# Shaping a minibinder against a helical surface

The target is an NAD-dependent epimerase/dehydratase domain-containing protein from Campylobacterales.

Target sequence: MVVGNGMIAKAFYEYNSVDDILIFASGVSSSNLNLESEFTREYSMVKNFLQEYPKKLFIYFSSCSIEFPDLKDTKYNIHKLSIEKLIQATSGNYIIFRLPNVIGKGGNPNTIINYLFDSIKEYKEFFLWKYATRNIVDIEDVVKIIQYVIENNLYRNDTVNIAYEKSILVEDLIQTIETLLNKKSLKSIINKGSDFKIDIAKVSWIMKETNMQQPSIESLILKYKIHELRVNND

Starting minibinder, 80 residues: MFLLFDFKELRKLLLRLLIIMFEKSNLSEEEVLKKYEEYEEFLREYEKAGEEEKIKLIKEFEEKYPDEFVMLSLLFFLSQ

Predicted starting complex, target first:
Amino acid sequence: MVVGNGMIAKAFYEYNSVDDILIFASGVSSSNLNLESEFTREYSMVKNFLQEYPKKLFIYFSSCSIEFPDLKDTKYNIHKLSIEKLIQATSGNYIIFRLPNVIGKGGNPNTIINYLFDSIKEYKEFFLWKYATRNIVDIEDVVKIIQYVIENNLYRNDTVNIAYEKSILVEDLIQTIETLLNKKSLKSIINKGSDFKIDIAKVSWIMKETNMQQPSIESLILKYKIHELRVNND
Amino acid sequence: MFLLFDFKELRKLLLRLLIIMFEKSNLSEEEVLKKYEEYEEFLREYEKAGEEEKIKLIKEFEEKYPDEFVMLSLLFFLSQ
């Protein structure tokens, strides 16, 4: 049973017919939006599904940014942590997957890749935190890791970070997008940001077992954004 | 003609070349990804190489991809 219709929900469509698993993929997906009504909607939905289906394996998608010193006190991360606590307090059969920045087809325009693409393409000004890094993971690798965890009965009633070993400096990500679009960004640099290492010990051995290699950021952008590169910049 | 590229510049030029070939409809989306894998392999060898081996790698690239090398050379000179 898959709840939701966004990028993550569509990636897990094979679980629609799986009766003993509930994949909750209808959560708040934008770290840039602080809509209290969306937070209340998600909290109520999760509470109701946990009450209605207490025996199903409840799979929730949270955020790796909950533990980032620069981001932990945002309304988004406070909300995501509150959902994690609700699940931990009321479910006997769950897995919480904390995700970094996920790239795939479509996605929310406020994701870092879509935001940067749109901003550079349209010559919109934005701020760059000079030292900020991001971990960007292929949705297909997220699915493979989660399938492995489910099929091998791993990490029940646990929280699992999914991320690649290496993060990218946001400035380097911007330069890559500038090169692909053949455009110069309109950015103001702020001397802030940090490189926070995500603990991936629970999934790094899975990536080795499945012979999963971290792709370059260029290959990920080409894979999912190539259709945006054909548009001429008149 | 003899060219020796800085690694960061070569990476940028190859990426721009790939996009130009795609825009001209010379490559499908699948072909772009496959071609970039070939470029990544070449770039890994180039990054590790000393100057003499870099020269050899560029000559091998020209022999294997003569039309792409012409475009790469034009992009390089236009970027100066």
């Amino acid at each position: 049973m898959v709840v939701g219709n966004g990028m993550i929900a569509k990636a897990f469509y094979e679980y629609n017919s799986v009766d003993d698993i509930l994949i909750f993929a209808s959560g708040v997906s934008s770290s840039n939006l602080n809509l209290e009504s969306e937070f209340t909607r998600e909290y109520s939905m999760v509470k109701n599904f946990l009450q209605e289906y207490p025996k199903k394996l409840f799979i929730y998608f949270s955020s790796c940014s909950i533990e980032f010193p620069d981001l932990k006190d945002t309304k988004y991360n406070i909300h995501k942590l509150s959902i994690e606590k609700l699940i931990q307090a009321t479910s006997g059969n769950y897995i919480i997957f904390r995700l970094p920045n996920v790239i795939g087809k479509g996605g929310n325009p406020n994701t870092i890749i879509n935001y940067l693409f749109d901003s550079i393409k349209e010559y919109k000004e934005f701020f760059l935190w000079k030292y900020a890094t991001r971990n960007i993971v292929d949705i297909e690798d997220v699915v493979k890791i989660i399938q492995y965890v489910i099929e091998n009965n791993l990490y029940r009633n646990d929280t699992v970070n999914i991320a690649y070993e290496k993060s990218i400096l946001v400035e380097d990500l911007i330069q890559t997008i500038e090169t692909l679009l053949n455009k110069k960004s309109l950015k103001s640099i702020i001397n802030k940001g940090s490189d926070f290492k995500i603990d991936i010990a629970k999934v790094s051995w899975i990536m080795k077992e499945t012979n999963m290699q971290q792709p370059s950021i260029e290959s990920l952008i080409l894979k999912y954004k190539i259709h945006e590169l054909r548009v001429n910049n008149d | 003609m003899f060219l020796l590229f800085d690694f960061k510049e070569l990476r940028k030029l190859l990426l721009r070349l790939l996009i130009i070939m795609f825009e001209k409809s010379n490559l499908s989306e699948e072909e772009v990804l496959k071609k970039y894998e070939e470029y990544e392999e070449f770039l890994r060898e180039y990054e590790k190489a000393g100057e003499e081996e870099k020269i050899k790698l560029i000559k091998e690239f020209e022999e294997k991809y003569p039309d792409e090398f012409v475009m790469l050379s034009l992009l390089f000179f236009l970027s100066q």

The site spans two target helices, one carrying Thr179 and Leu180, the other Glu218, Leu222, Ile226 and Arg230. Helices 1 and 2 of the binder lie against them. All structures and outcomes here are computed predictions, untested by experiment.

Each mutant is made from, and compared with, the best design so far, called the template. Replacements always refer to binder residues.

## Along the target's Leu222–Ile226 helix

The first mutant is p.Phe22Val + p.Leu27Ile + p.Tyr36Phe. Phe22 rests on target Ile226 and Arg230, Leu27 grazes Arg230, and Tyr36 covers target Glu218, Ser219 and Leu222. The model suggests that these replacements loosen binding. No reliable bound arrangement emerges, so the new contacts are unknown. Valine may be too short to replace the ring at 22, though the lost tyrosine hydroxyl could also matter.

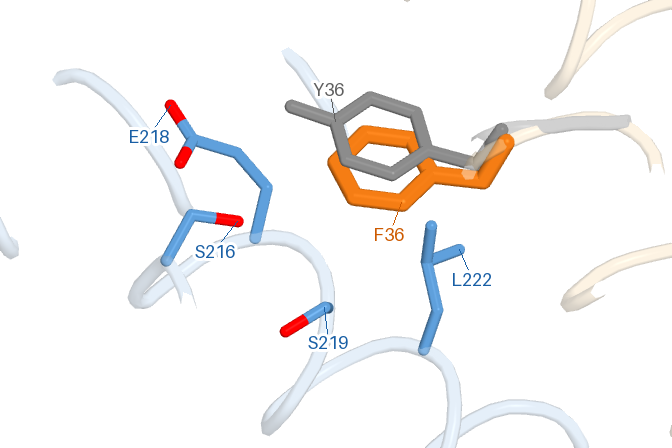
Close-up of p.Tyr36Phe, with the old side chain gray, the new one orange, and target Ser216, Glu218, Ser219 and Leu222 blue. Each close-up shows one of several predicted models, with close polar atoms joined by dashes; a bond that most other predictions lack is treated as absent in the text.

In p.Glu29Phe + p.Leu33Gln + p.Glu40Lys, every change falls on helix 2. Glu29 lies against target Ile226, Leu33 meets target Leu222 and Lys223, and Glu40 hydrogen-bonds to target Ser216. Against the template, predicted binding is judged worse. The binder cannot be placed with confidence, and added bulk at 29, polarity at 33 and charge reversal at 40 are all possible causes.

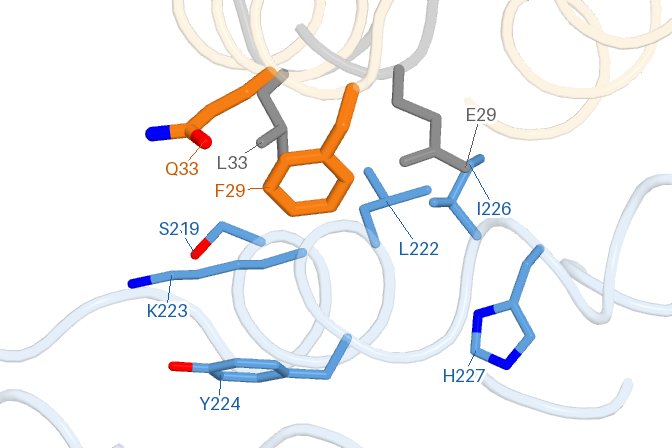
p.Glu29Phe + p.Leu33Gln, overlaid on the template's pose near target Leu222, Lys223 and Ile226.

The mutant p.Ile19Met + p.Phe22Ile + p.Leu33Ala alters three hydrophobic contacts: Ile19 with target Leu180, Phe22 with Ile226 and Arg230, and Leu33 with Leu222 and Lys223. Predicted affinity is diminished. The complex is too uncertain to read, but shrinking both 22 and 33 plausibly leaves less nonpolar surface buried.

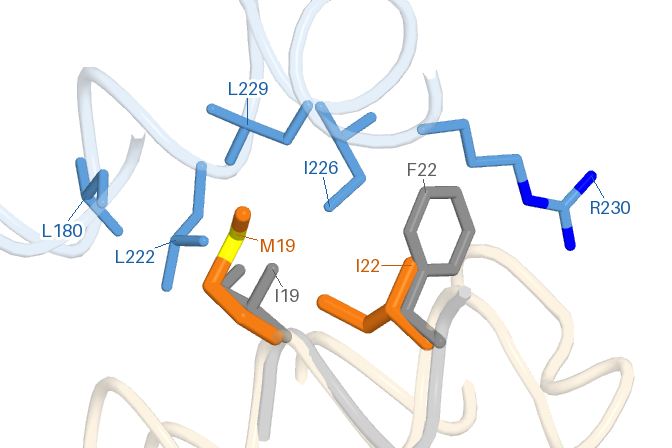
p.Ile19Met + p.Phe22Ile, overlaid on the template's pose near target Leu180, Ile226 and Arg230.

With p.Arg11Ala + p.Leu27Phe, the old residues only brush the target, Arg11 at Glu218 and Leu27 at Arg230. The pair seems to reduce computed affinity. No dependable pose results, and such light contacts explain little, although alanine would forfeit any attraction to the acidic Glu218.

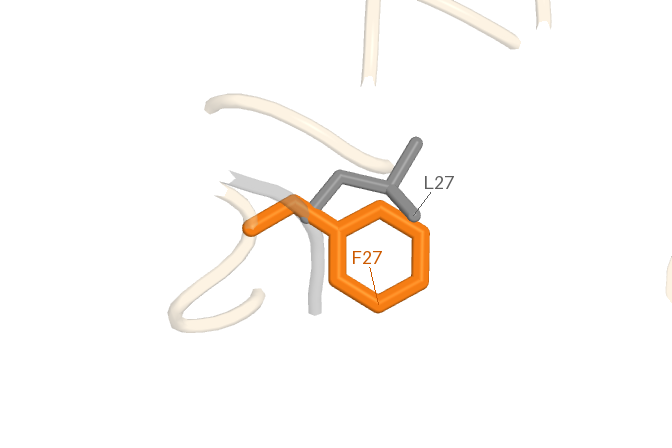
p.Leu27Phe, overlaid on the template's pose, with no target residue close enough to draw.

Next is p.Lys12Leu + p.Glu29Ala + p.Glu40Asp. Lys12 just reaches target Thr179, Glu29 leans on target Ile226, and Glu40 hydrogen-bonds to target Ser216. When these replacements are introduced, the modelled complex is tighter, and all three enter the template. Leu12 lightly touches target Gln175, Thr176 and Thr179, Ala29 still meets Ile226, and Asp40 only grazes Ser216. Binder Arg11 gains packing against Glu218, as does Leu15 against Leu222. Shorter side chains on helix 2 and a nonpolar one at 12 may let the binder settle better, but their contributions cannot be separated.

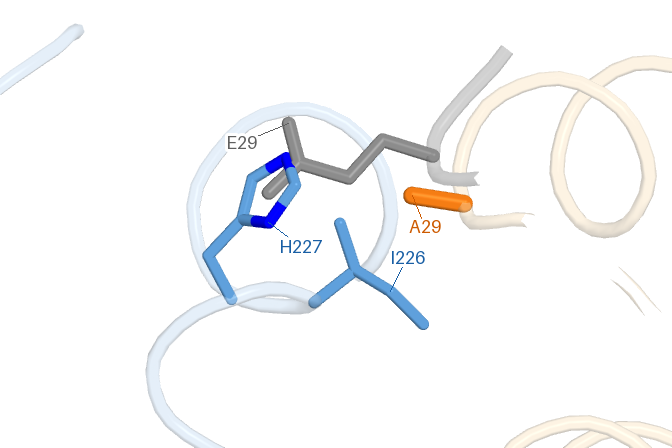
p.Glu29Ala beside target Ile226 and His227.

## The charged edge and the central patch

The mutant p.Lys8Gln + p.Arg11Tyr changes two residues that form salt bridges, Lys8 with target Asp172 and Arg11 with target Glu218. The model suggests much looser binding. It finds no trustworthy placement for the binder. Both new side chains are neutral, so lost charge pairing with this acidic edge is the likely reason.

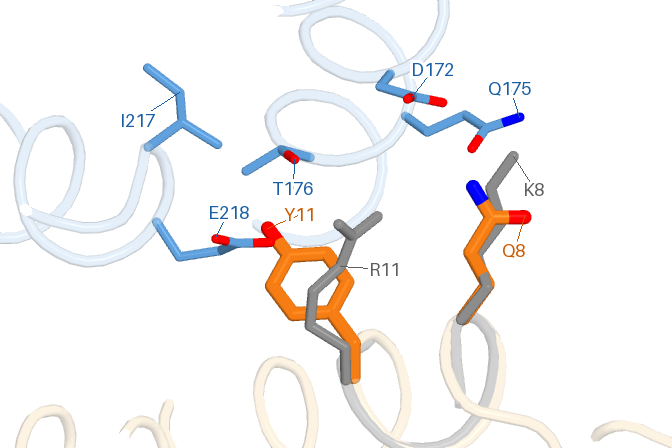
p.Lys8Gln + p.Arg11Tyr, overlaid on the template's pose near target Asp172, Gln175 and Glu218.

In p.Ala29Ser + p.Leu33Ile + p.Tyr36Leu, the target contacts concerned are Ile226 for Ala29, Leu222 and Lys223 for Leu33, and Glu218, Ser219 and Leu222 for Tyr36. Predicted binding is judged about equivalent, and the template stays. Ser29 and Leu36 keep their predecessors' partners, while Ile33 only skims Lys223. Binder Leu15 and Arg16 lose their packing with target Leu222 and Asn182, respectively, and Asp40 nears the like-charged Glu218. Position 36 apparently does not require a ring.

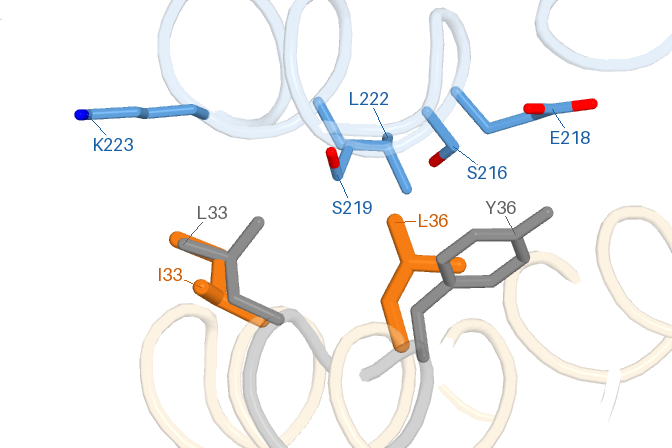
p.Leu33Ile + p.Tyr36Leu facing target Glu218, Ser219, Leu222 and Lys223.

On helix 1, p.Leu15Phe + p.Arg16Asn replaces a leucine nested among target Thr179, Leu180, Glu218 and Leu222, and an arginine lying against target Asn182. Computed affinity falls below the template's. The new contacts are uncertain. Because Leu15 bridges both target helices, a rigid ring may be too large there, though shortening Arg16 may contribute.

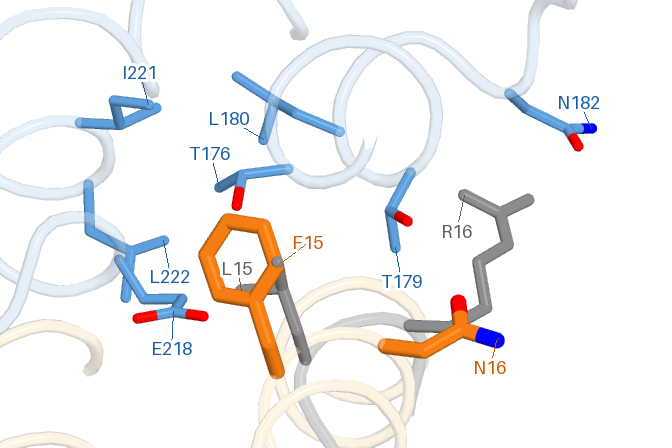
p.Leu15Phe + p.Arg16Asn with target Thr179, Leu180, Asn182 and Leu222.

The mutant p.Leu12Met + p.Glu23Val + p.Leu33Tyr spans the interface. Leu12 brushes target Gln175, Thr176 and Thr179, Glu23 meets target Val231, and Leu33 sits on target Leu222 and Lys223. The combination seems to diminish predicted affinity. Without a settled pose, crowding by tyrosine and valine's low helix propensity remain only possibilities.

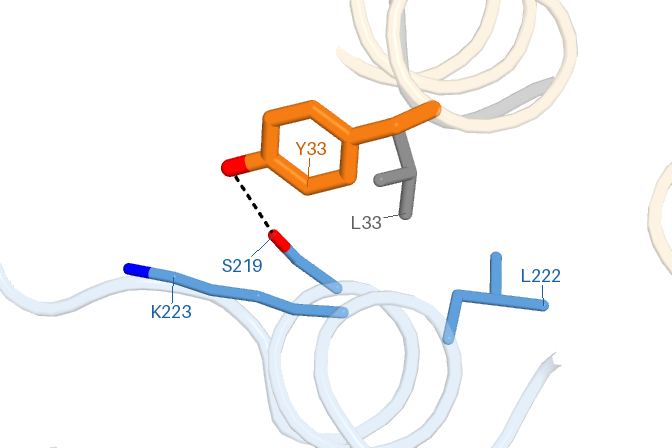
p.Leu33Tyr beside target Ser219, Leu222 and Lys223.

In p.Leu33Ala + p.Tyr36Trp, two neighbours that share target Leu222 change together. Leu33 also touches target Lys223, and Tyr36 target Glu218 and Ser219. With this pair introduced, the modelled complex is about as tight as before, and the template is kept. Ala33 makes no lasting contact, and binder Leu15 loses Leu222. Trp36, however, retains the tyrosine's packing and hydrogen-bonds to target Ser216 and Ser219, which may offset those losses.

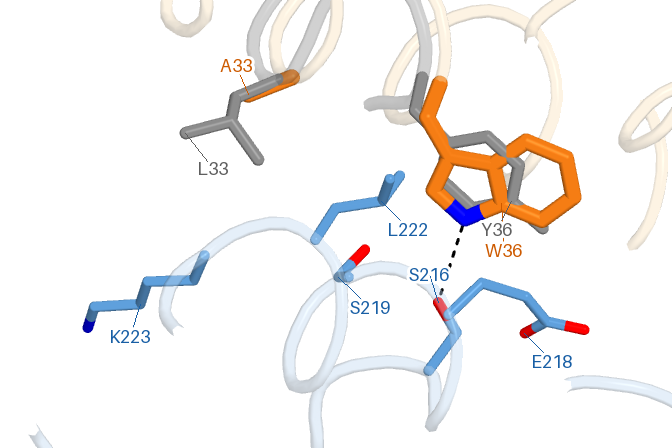
p.Leu33Ala + p.Tyr36Trp facing target Ser216, Ser219, Leu222 and Lys223.

## The middle of binder helix 1

The mutant p.Leu18Ala + p.Leu74Lys replaces leucines on helices 1 and 4, neither in steady contact with the target. The modelled complex suggests tighter binding, and both replacements are carried forward. Ala18 grazes target Leu222, while Lys74 still has no stable partner. Binder Ile19 and Phe22 gain target Leu229, although Leu15 loses target Leu180. The effect is probably indirect, perhaps a shift in how helix 1 sits, and neither replacement can be credited alone.

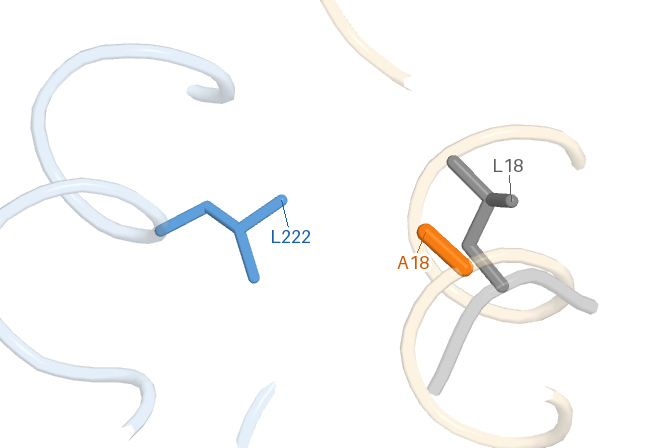
p.Leu18Ala beside target Leu222.

In p.Ile19Ala + p.Glu41Lys, the isoleucine presses against target Leu180 and Leu229, whereas Glu41, on helix 2, has no consistent contact. Predicted binding is judged better, and this mutant becomes the template. Ala19 touches the same pair only lightly, and Lys41 acquires no steady partner. Elsewhere, Leu12 settles onto target Thr179, Leu15 regains Leu180, and Arg16 hydrogen-bonds to the Leu180 backbone. A small residue at 19 may let its neighbours approach, though the charge reversal at 41 could also help.

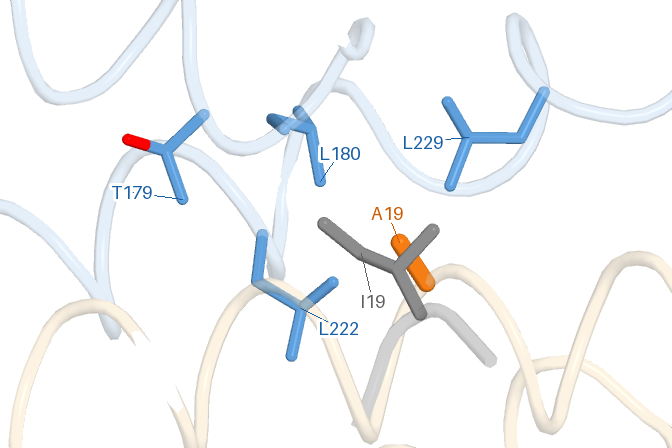
p.Ile19Ala among target Thr179, Leu180, Leu222 and Leu229.

The pair p.Leu12Ile + p.Leu15Met exchanges one hydrophobic shape for another. Leu12 lies on target Gln175 and Thr179, and Leu15 among target Thr176, Thr179, Leu180, Glu218 and Leu222. Expected affinity is lower than the template's. Met15 keeps those partners and adds target Ile221, but Ile12 loosens its hold. Binder Ala18 and Phe22 gain packing, while Lys8 loses its hydrogen bond to Gln175, Arg11 its packing with Glu218, and Ala29 its packing with Ile226. Leucine's particular shape may seat the helix better.

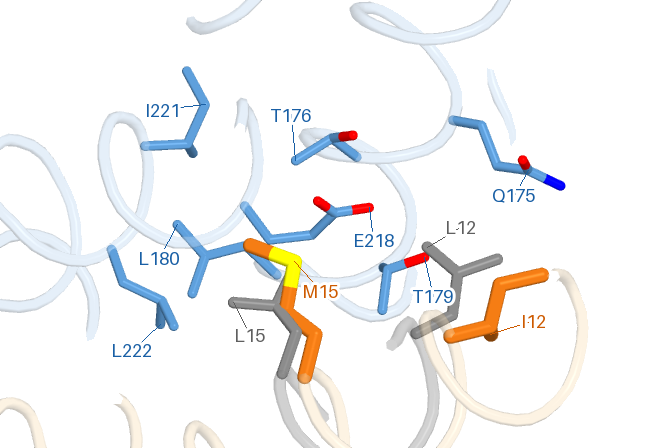
p.Leu12Ile + p.Leu15Met with target Gln175, Thr179, Leu180, Ile221 and Leu222.

The mutant p.Leu12Lys + p.Glu23Val restores the original lysine where Leu12 meets target Gln175 and Thr179, and replaces a glutamate that skims target Leu229. It seems to weaken predicted binding. Val23 now rests against Leu229, but Lys12 keeps only Thr179. Binder Lys8 loses its bonds to target Asp172 and Gln175, and Leu15 loses target Leu222. Another positive charge one turn from Lys8 may disturb that end of the helix.

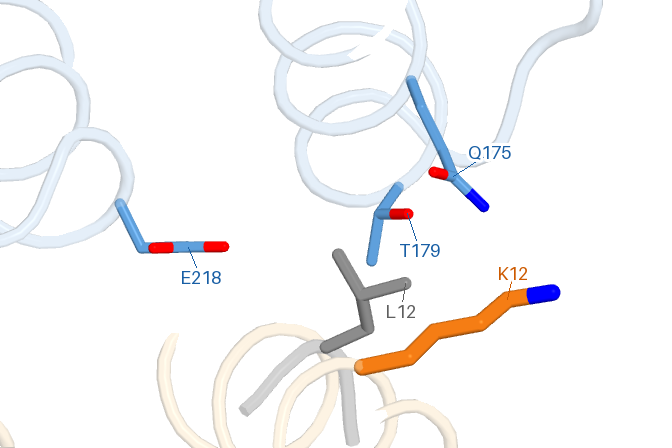
p.Leu12Lys near target Gln175, Thr179 and Glu218.

## From the target's Arg230 rim back across the site

In p.Arg16Lys + p.Phe22Tyr + p.Leu27Phe, each old residue makes a hydrogen bond. Arg16 binds the backbone of target Thr179 and Leu180 while lying against Thr179 and Asn182. The backbones of Phe22 and Leu27 bind target Arg230, and Phe22 covers target Ile226, Leu229 and Arg230. When the three are replaced, the modelled complex is weaker. Tyr22 and Phe27 preserve the old contacts, and Tyr22 adds target His227, but Lys16 loses the hydrogen bonds and scarcely reaches Thr179 and Asn182. The loss of arginine's long, multiply donating side chain is the likeliest cause, though it is not isolated.

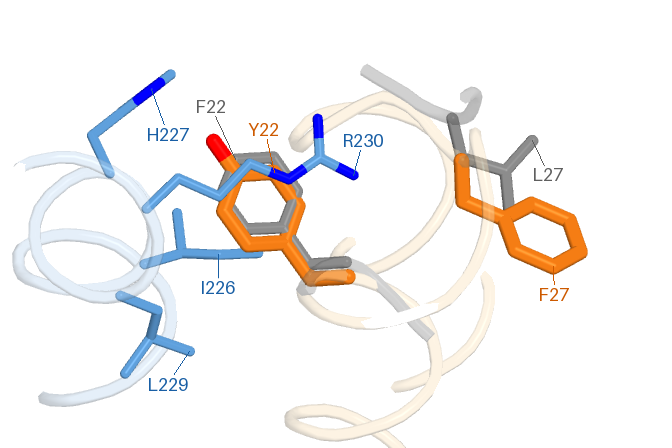
p.Phe22Tyr + p.Leu27Phe beside target Ile226, His227, Leu229 and Arg230.

The mutant p.Phe22Glu + p.Ser25Trp changes the same ring and a loop serine, both of which bond to target Arg230 through their backbones. The modelled complex suggests far looser binding. Glu22 forms a salt bridge with Arg230 but abandons target Ile226 and Leu229, and Trp25 finds no steady contact. Both backbone bonds disappear, and binder Leu15 loses target Leu222. An ion pair seems a poor exchange for this packing and hydrogen bonding.

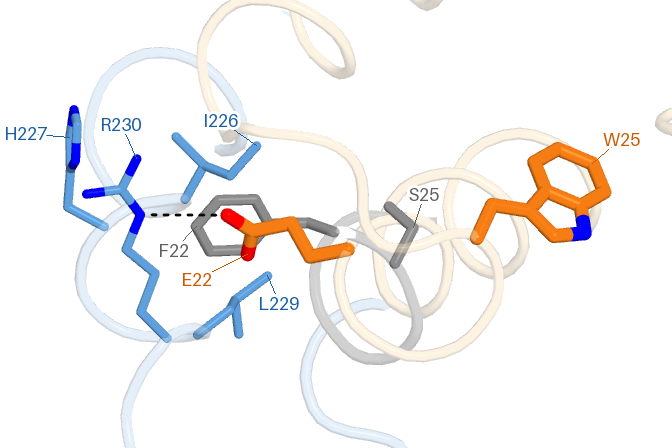
p.Phe22Glu + p.Ser25Trp with target Ile226, His227, Leu229 and Arg230.

Next, p.Leu15His + p.Leu33Trp replaces the leucine between the target helices and the one on target Leu222, Lys223 and Ile226. Predicted binding is judged far worse than the template's. No credible pose remains. Histidine probably fits poorly between target Leu180 and Leu222, and tryptophan may overfill position 33.

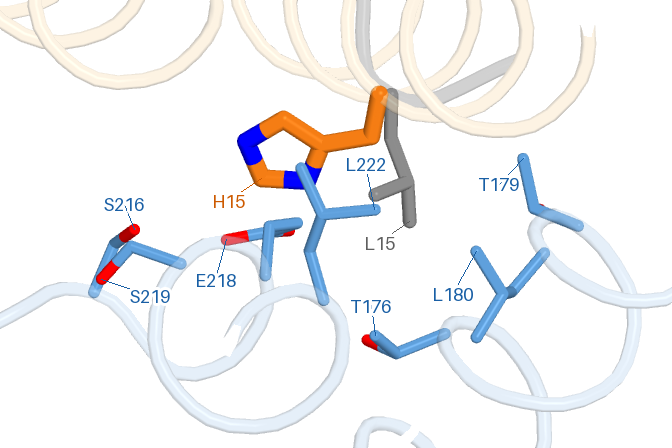
p.Leu15His, overlaid on the template's pose among target Thr179, Leu180, Glu218 and Leu222.

The mutant p.Lys8His + p.Phe22Arg alters both ends of helix 1, where Lys8 bonds to target Asp172 and Gln175 and Phe22 covers target Ile226, Leu229 and Arg230. Computed affinity is diminished. His8 keeps the Gln175 hydrogen bond but not the Asp172 salt bridge. Arg22 lies along target Ile226, Leu229 and Val231 but leaves Arg230, possibly through charge repulsion. Either loss could explain the result.

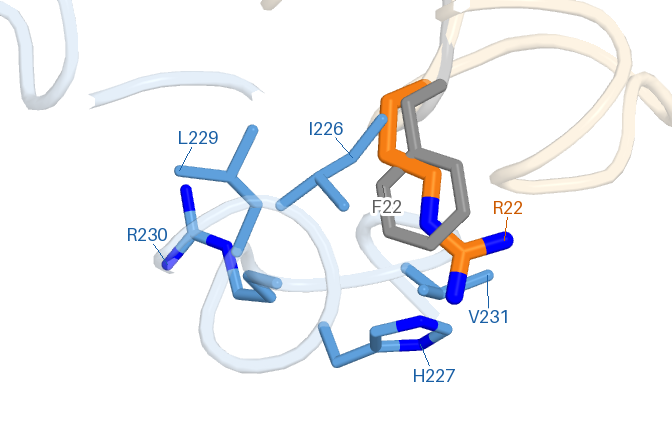
p.Phe22Arg near target Ile226, Leu229, Arg230 and Val231.

## The whole interface

The best design is p.Lys12Leu + p.Leu18Ala + p.Ile19Ala + p.Glu29Ala + p.Glu40Asp + p.Glu41Lys + p.Leu74Lys. Its interface is modelled with confidence, and its predicted binding is far better than the starting design's.

Final sequence: MFLLFDFKELRLLLLRLAAIMFEKSNLSAEEVLKKYEEYDKFLREYEKAGEEEKIKLIKEFEEKYPDEFVMLSKLFFLSQ

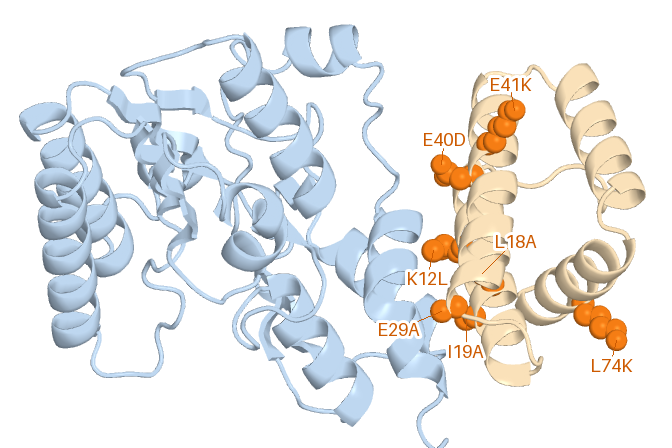
The final complex, with the target pale blue, the binder pale orange, and side chains that differ from the start as orange spheres.

The predictions favor a hydrophobic strip on the binder: Leu12 on target Thr179, Leu15 between target Leu180 and Leu222, and Phe22 over target Ile226 and Leu229. Binder Val32, Leu33 and Tyr36 extend it, with leucine or tryptophan tolerated at 36 in the combinations tried. Small side chains at 18, 19 and 29 accompany the gains, perhaps by allowing a closer fit.

At the edges, the predictions favor positive residues at 8 and 11 opposite target Asp172 and Glu218, arginine at 16 to reach the target backbone, and a loop whose backbone at 25 and 27 meets target Arg230. They disfavor removing those positive charges, placing rings at 15 or 33, and putting a smaller or charged residue at 22. Because every mutant combines replacements, each of these preferences remains an inference.